A binder for this site on an SDR family NAD(P)-dependent oxidoreductase has to satisfy two kinds of chemistry. The target's strands offer backbone groups that need hydrogen-bond partners, while the side chains around them range from greasy to acidic. The starting miniprotein, 65 residues long, paired its strands with the target's and rested two helices against nonpolar residues. All structures and outcomes here came from computer prediction, with no laboratory measurement.

Target sequence: MIVKLDITSNEQIQASVNAALERFGRIDVLVNNAGYGLLGYFEEMSENLIRQQIETNVFGTMKLTRAVLPTMRKQGTGWIIVISSTSGIKAVEGGSVYSASKFALEGWTEGMSIDLKPFGIQCMLVEPGAFQTYFFNEK

Starting binder: MITITLDEDSYDDDGDVTEESLEAIVQIVFGDRDDRIVMMATSDGEAEFSRGKAALARALRAVLR

Backbone model:
Amino acid sequence: MIVKLDITSNEQIQASVNAALERFGRIDVLVNNAGYGLLGYFEEMSENLIRQQIETNVFGTMKLTRAVLPTMRKQGTGWIIVISSTSGIKAVEGGSVYSASKFALEGWTEGMSIDLKPFGIQCMLVEPGAFQTYFFNEK
Amino acid sequence: MITITLDEDSYDDDGDVTEESLEAIVQIVFGDRDDRIVMMATSDGEAEFSRGKAALARALRAVLR
């Protein structure tokens, strides 16, 4: 089943969770991958571009997770998988705002995992490498 | 909490994540069970819902390349 989900939209988030509960009655695994990479020199980035990176990668991920957690708490089980990046543990040239967003996910996931463990909810961070990205193509 | 860092050996020559890397993640999440409902939020403005280990492996393959 595929539905529209802009993770910055509370309406679409609620609709997607409701659709899952109507069709399947449960959500056992959430994979948080929605987002994008803002690249370039920091001084050339508009405030609006910076805010959009944080709104999508950080706040959108948090909103979606918040909407799913009540279901997982009732189930007594669930997995929250957060797709971070190696840029979430070490910044790279031209990636300052992108890295800030991924560092935020690292810290948030770690903190949230402590809070959720008593409810039988597990968290996983997955940190994809950057070897096939901008640096590879510029050489 | 579990953290999985994918390094150069976690990808094949086409830049796709290896089956070994996917299987490791899937085994941690599912163990012996295979009836889990997976929700994935995509970068294309969609949510995909599916069931089972193969569904999680497919979801991760799509997002980790």

Every edit was made in the binder, each time to the best design so far.

## Mutant 1: positions 2 and 41

The edits were Ile2→Val/Ala41→Leu. Ile2, in the first strand, touched target Trp79; Ala41, in the second, made backbone hydrogen bonds with target Val31, Asn33 and Ala34. Predicted binding was essentially unchanged, and the edits were dropped. Leu41 reached target Leu5, Ile7, Ala34 and Leu64 but lost those bonds, so gain and loss may have cancelled.

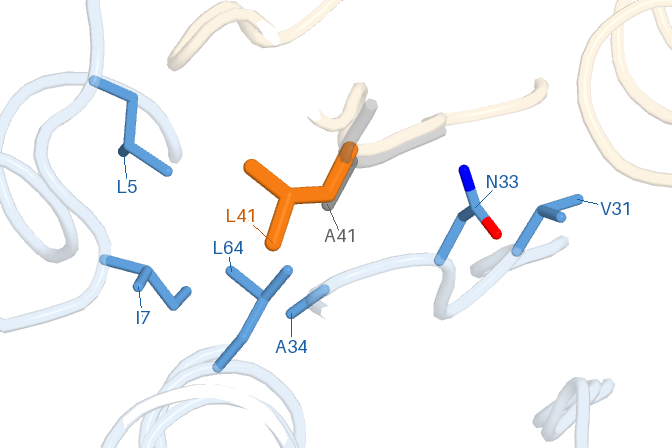
Ala41→Leu near target Leu5, Ile7, Ala34 and Leu64, with the old side chain gray, the new one orange and target residues blue. Only one of the repeated predictions is pictured each time, with dashes for its possible hydrogen bonds; the text goes by what most predictions agree on, which may be fewer bonds.

## Mutant 2: positions 3, 49 and 50

Next came Thr3→Arg/Phe49→Thr/Ser50→Asp. Thr3 lay against target Leu125 and Glu127. In the third strand, Phe49 touched target Met1, Val3, Ser16, Ala20 and Phe24, while Ser50 had no stable partner.

The predicted effect was positive, and this became the best design so far. Arg3 formed salt bridges with target Glu106, Glu110 and Glu127. Thr49 kept Ala20, Phe24 and a backbone bond to Met1 on the target; Asp50 only grazed Phe24. A positive charge amid glutamates is a plausible explanation, though no edit was tested alone.

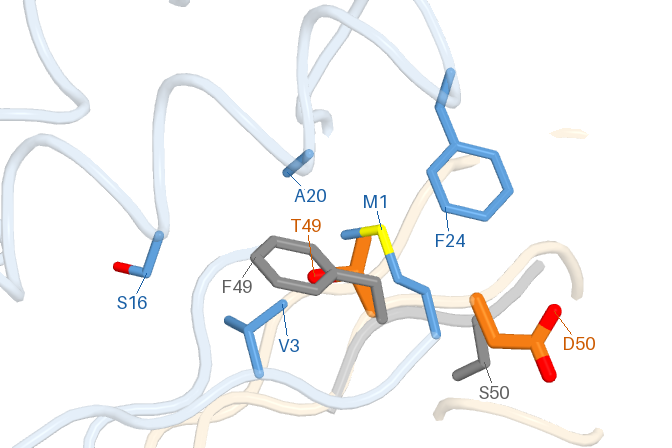
Phe49→Thr/Ser50→Asp beside target Met1, Val3, Ser16, Ala20 and Phe24.

## Mutant 3: positions 28 and 47

In Ile28→Leu/Ala47→Glu, the first-helix isoleucine had touched target Trp79 and Met124, and the third-strand alanine target Leu5. The mutant was inferior by the score and was discarded. Leu28 lost Trp79, while Glu47 lay against target Val3, Leu5 and Ser16. Either the lost aromatic contact or a charge in mostly nonpolar surroundings could have been responsible.

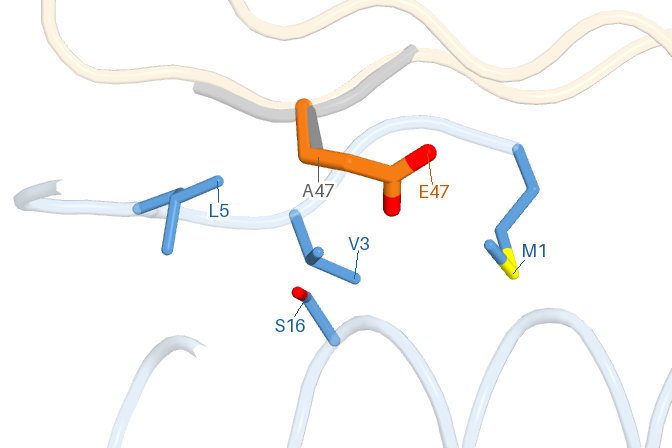
Ala47→Glu near target Val3, Leu5 and Ser16.

## Mutant 4: positions 2, 3 and 43

Ile2→Ser/Arg3→Lys/Ser43→Thr altered the residue touching target Trp79, the arginine bridging the glutamates, and a loop serine near target Asn33. The predicted effect was neutral, and nothing was kept. Ser2 lost Trp79 but retained its backbone bonds, and Thr43 touched Asn33. Lys3 bridged only to target Glu106, suggesting that positive charge mattered more than arginine's full network.

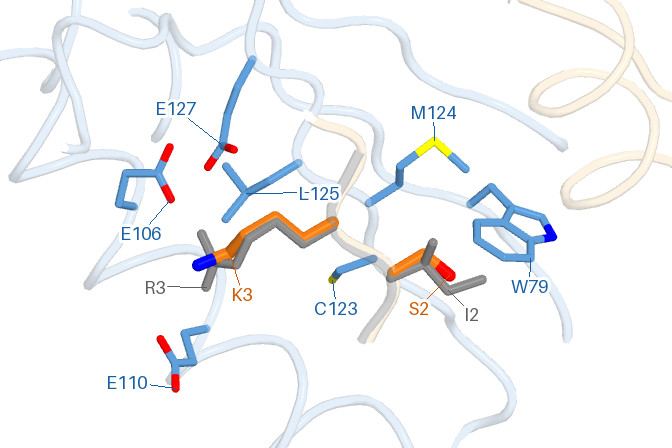
Arg3→Lys/Ile2→Ser with target Trp79, Glu106, Glu110 and Glu127.

## Mutant 5: positions 2, 7 and 40

This mutant carried Ile2→Val/Asp7→Val/Met40→Tyr. Ile2 had touched target Trp79 and Met40 target Val31; Asp7, in a loop, had no regular partner. Predicted binding was far weaker, and the edits were rejected. No reliable bound structure emerged to explain why. Val2 had been tolerated in mutant 1, which cast suspicion on the other two edits.

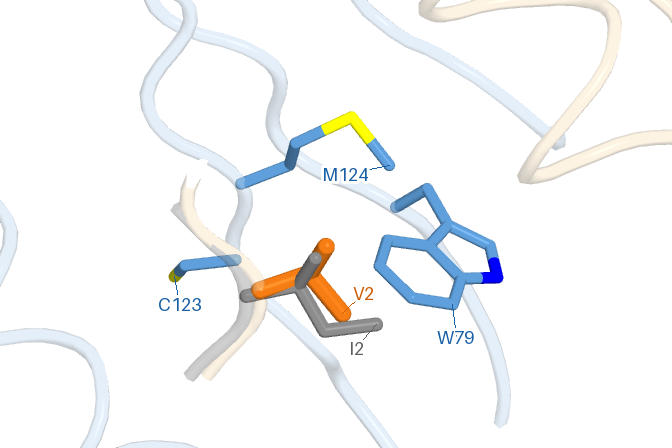
Ile2→Val near target Trp79, Cys123 and Met124.

## Mutant 6: positions 42, 46 and 49

Before Thr42→His/Glu46→Lys/Thr49→Trp, Thr42 skimmed target Asn33 and Ala34, Glu46 touched target Ile2, and Thr49 met target Ala20 and Phe24. The combination was predicted to impair binding and was set aside. His42 and Lys46 kept their predecessors' partners, while Trp49 added target Met1, Val3 and Ala19. The extra contacts did not explain the decline, although a large ring may have suited this position poorly.

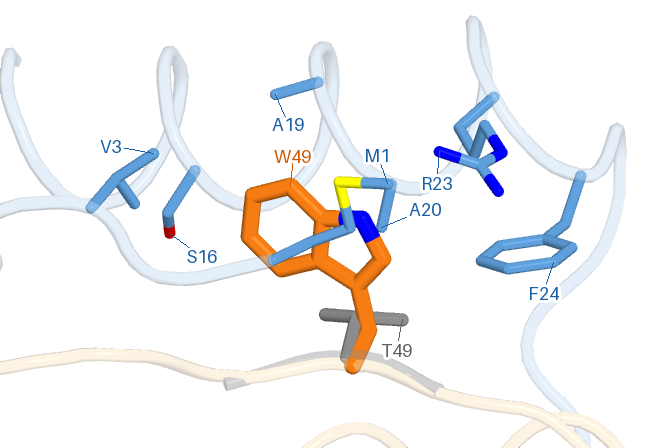
Thr49→Trp among target Met1, Val3, Ala19, Ala20 and Phe24.

## Mutant 7: positions 1, 4 and 42

The edits were Met1→Phe/Ile4→Glu/Thr42→Val. Met1 had touched target Thr109, Glu110, Ser113, Cys123 and Leu125. Ile4 lay against target Met124 and paired with the backbone of Leu125 and Glu127; Thr42 was peripheral.

The predicted effect was strongly negative, so none was retained. The binder shifted, leaving Phe1 and Glu4 without lasting contacts, while Val42 stayed marginal. Charge at a nonpolar strand position, or a bulky terminal ring, may have disrupted the pairing.

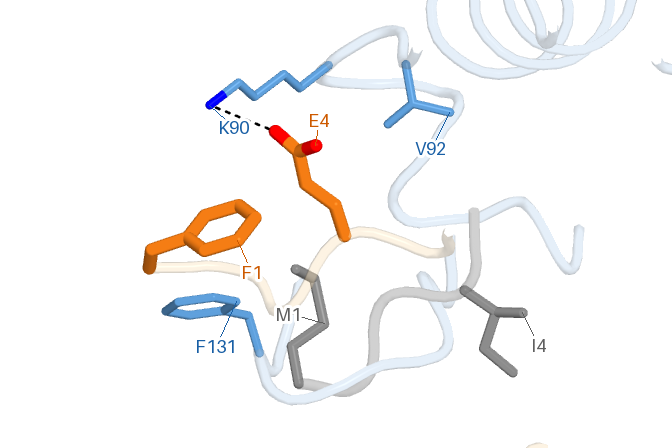
Met1→Phe/Ile4→Glu with target Lys90, Val92 and Phe131, the old binder superimposed on the new pose.

## Mutant 8: positions 1 and 63

Met1→Pro/Val63→Ala changed the same terminal methionine and a second-helix valine that touched target Asn33 and Ile83. The pair was predicted to strengthen binding and became the best design so far. Pro1 kept target Glu110, Ser113 and Cys123, Ala63 kept both partners, and binder Met40 gained target Asn33. Compact side chains may have let the binder settle more comfortably, but the two contributions could not be separated.

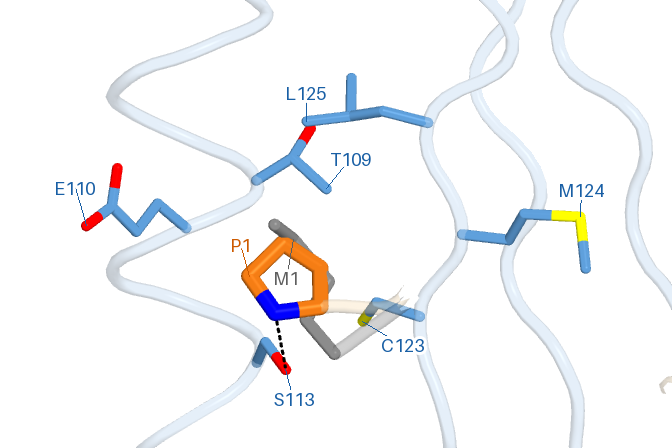
Met1→Pro beside target Glu110, Ser113, Cys123 and Leu125.

## Mutant 9: positions 29 and 46

With Val29→Ile/Glu46→Ala, the residues replaced were a first-helix valine against target Val29 and Trp79, and the glutamate against target Ile2. Predicted binding held level, so the previous design stood. Ile29 additionally reached target Ile81 and Met124, while Ala46 made only glancing contacts. The hydrophobic patch apparently had room for another methyl group.

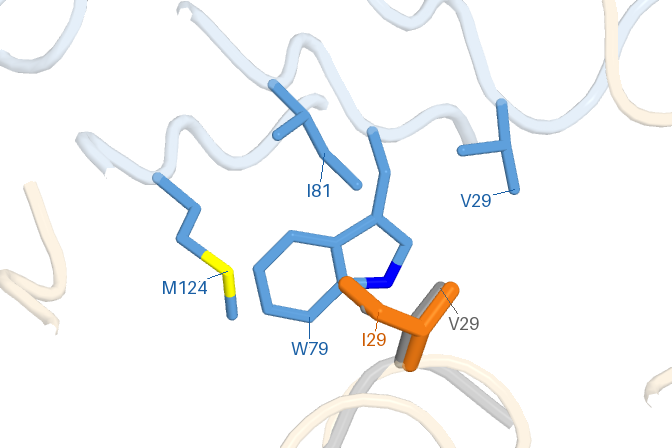
Val29→Ile against target Val29, Trp79, Ile81 and Met124.

## Mutant 10: positions 13, 40 and 47

Asp13→Glu/Met40→Phe/Ala47→Val involved a loop residue with no fixed partner, the methionine touching target Val31 and Asn33, and the alanine touching target Leu5. The mutant was equivalent by the score and was not adopted. Glu13 stayed free, Phe40 kept both partners, and Val47 added target Ser16. Both strand positions seemed to accept nonpolar replacements, so an aromatic ring at 40 was unlikely by itself to explain mutant 5.

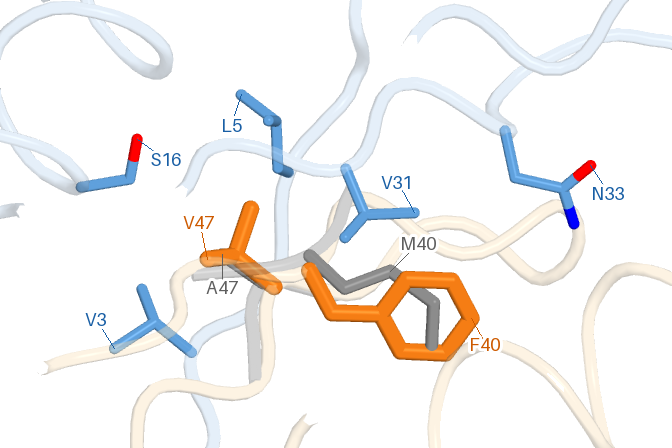
Ala47→Val/Met40→Phe with target Leu5, Ser16, Val31 and Asn33.

## Mutant 11: positions 13 and 46

Asp13→Gly/Glu46→Gln removed two negative charges, one away from the interface and one against target Ile2. The predicted effect was negligible, and neither edit was kept. Gly13 found no partner and Gln46 still touched that isoleucine, suggesting that neither charge was essential.

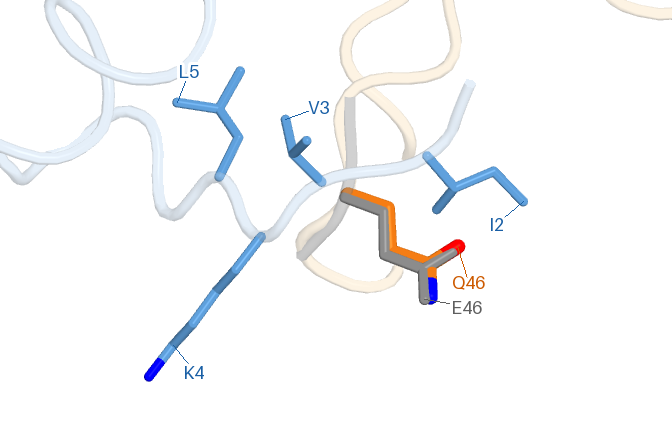
Glu46→Gln alongside target Ile2, Val3, Lys4 and Leu5.

## Mutant 12: positions 5, 8 and 50

In Thr5→Gln/Glu8→Leu/Asp50→Gly, the threonine had hydrogen-bonded to target Glu127, the loop glutamate had touched target Phe131, and the aspartate had brushed target Phe24. The edits were predicted to weaken binding greatly and were abandoned. The complex could not be modelled with confidence; losing the Thr5 hydrogen bond was just one possible cause.

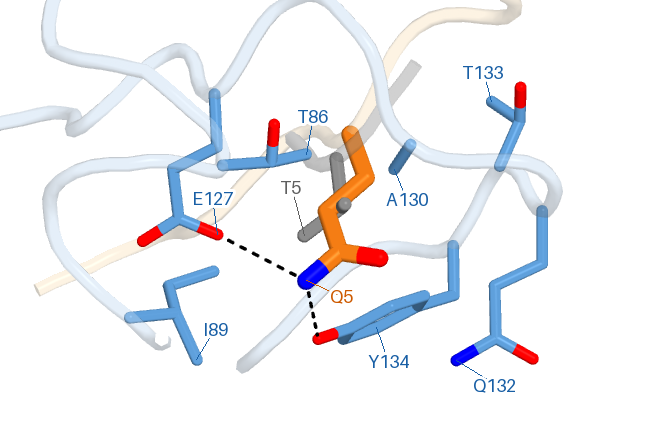
Thr5→Gln near target Thr86, Glu127 and Gln132.

## Mutant 13: positions 36 and 43

Arg36→Pro/Ser43→Ala changed two loop residues, the first touching target Asp28 and Val29, the second skirting target Asn33 to Gly35. Predicted binding was weaker, and the mutant was dropped. Ala43 remained marginal. Pro36 kept only Asp28, and binder Val29 also lost target Val29, although binder Arg33 gained a salt bridge to Asp28. Proline may have distorted the loop entering the second strand.

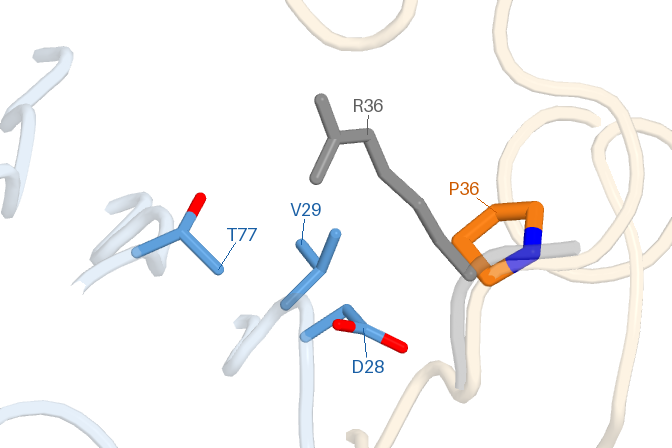
Arg36→Pro near target Asp28, Val29 and Thr77.

## Mutant 14: positions 1 and 48

Pro1→Lys/Glu48→Asp replaced the proline against target Glu110, Ser113 and Cys123, and shortened a third-strand side chain touching target Ile2. The result was inferior by the score and was not carried forward. Asp48 kept its partner. Lys1 formed a salt bridge with Glu110 but lost Ser113 and Cys123, and binder Arg3 lost target Leu125. The ion pair perhaps failed to repay the lost packing.

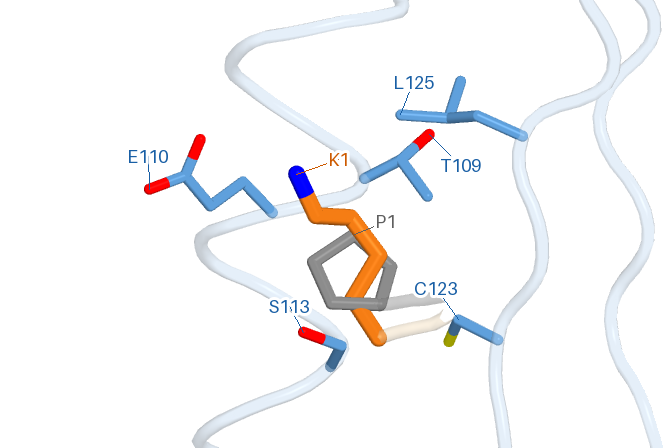
Pro1→Lys beside target Glu110, Ser113 and Cys123.

## Mutant 15: positions 1, 7 and 8

Pro1→Arg/Asp7→Val/Glu8→Trp changed that proline again, along with two loop acids: Glu8 touched target Phe131, and Asp7 grazed it. The edits were predicted to impair binding severely and were rejected. With no dependable pose, the cause remained open. Asp7→Val had also appeared in mutant 5, and Glu8 had been replaced in mutant 12, hinting that this loop tolerated hydrophobic residues poorly.

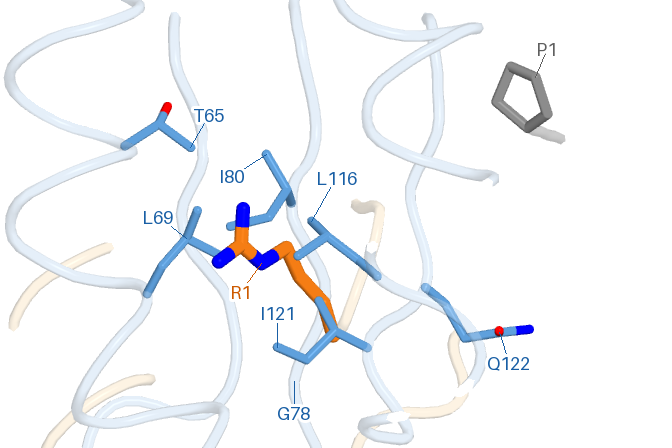
Pro1→Arg with target Leu116, Ile121 and Gln122, the mutant superimposed on the earlier design's pose.

## Mutant 16: positions 7 and 64

Asp7→Glu/Leu64→Ile altered the aspartate near target Phe131 and a second-helix leucine against target Val126 and Pro128. Predicted binding stayed about the same, and the edits were left out. Glu7 had no persistent contact, and Ile64 kept both partners. Each edit preserved its position's chemistry, which probably accounted for the tolerance.

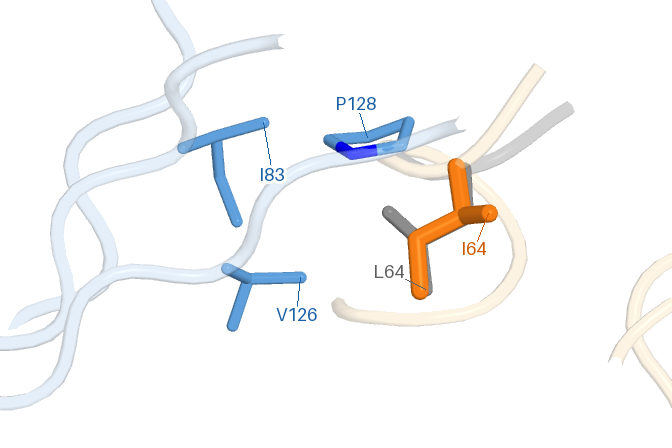
Leu64→Ile near target Ile83, Val126 and Pro128.

## The design and its target

Mutant 8 was the best overall. It carried Met1→Pro/Thr3→Arg/Phe49→Thr/Ser50→Asp/Val63→Ala and was far superior to the start by the score, with a confidently modelled interface.

Final binder: PIRITLDEDSYDDDGDVTEESLEAIVQIVFGDRDDRIVMMATSDGEAETDRGKAALARALRAALR

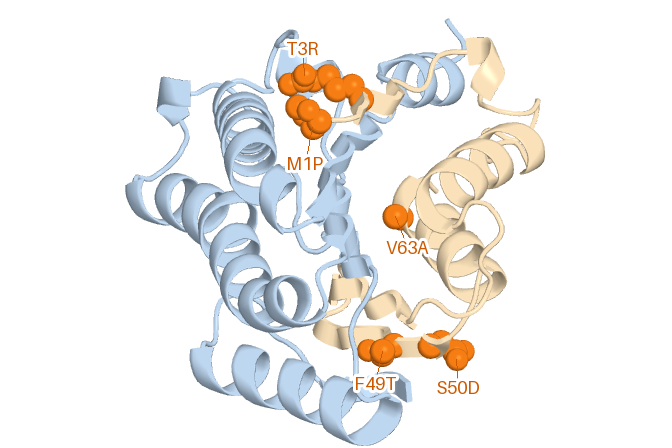
The whole final complex, with the target pale blue, the binder pale orange and side chains that differ from the start as orange spheres.

The predictions favored an interface built on backbone pairing: binder residues 2, 4 and 6 with target Cys123 to Glu127; 37, 39 and 41 with target Asp28 to Ala34; and 45, 47 and 49 with target Met1 to Leu5. Around it, the preferred design kept aliphatic side chains at 4, 25, 28 and 29 over target Trp79 and Met124, and at 64 against target Val126. It offered the target's glutamates a positive charge at 3 and a hydroxyl at 5, with compact residues at 1, 49 and 63.

Since edits always came in groups, the cautions are tentative. The predictions disfavored designs with long basic or aromatic residues at binder position 1, acids at 4 or 47, hydrophobic residues at 7 or 8, proline at 36, or tryptophan at 49.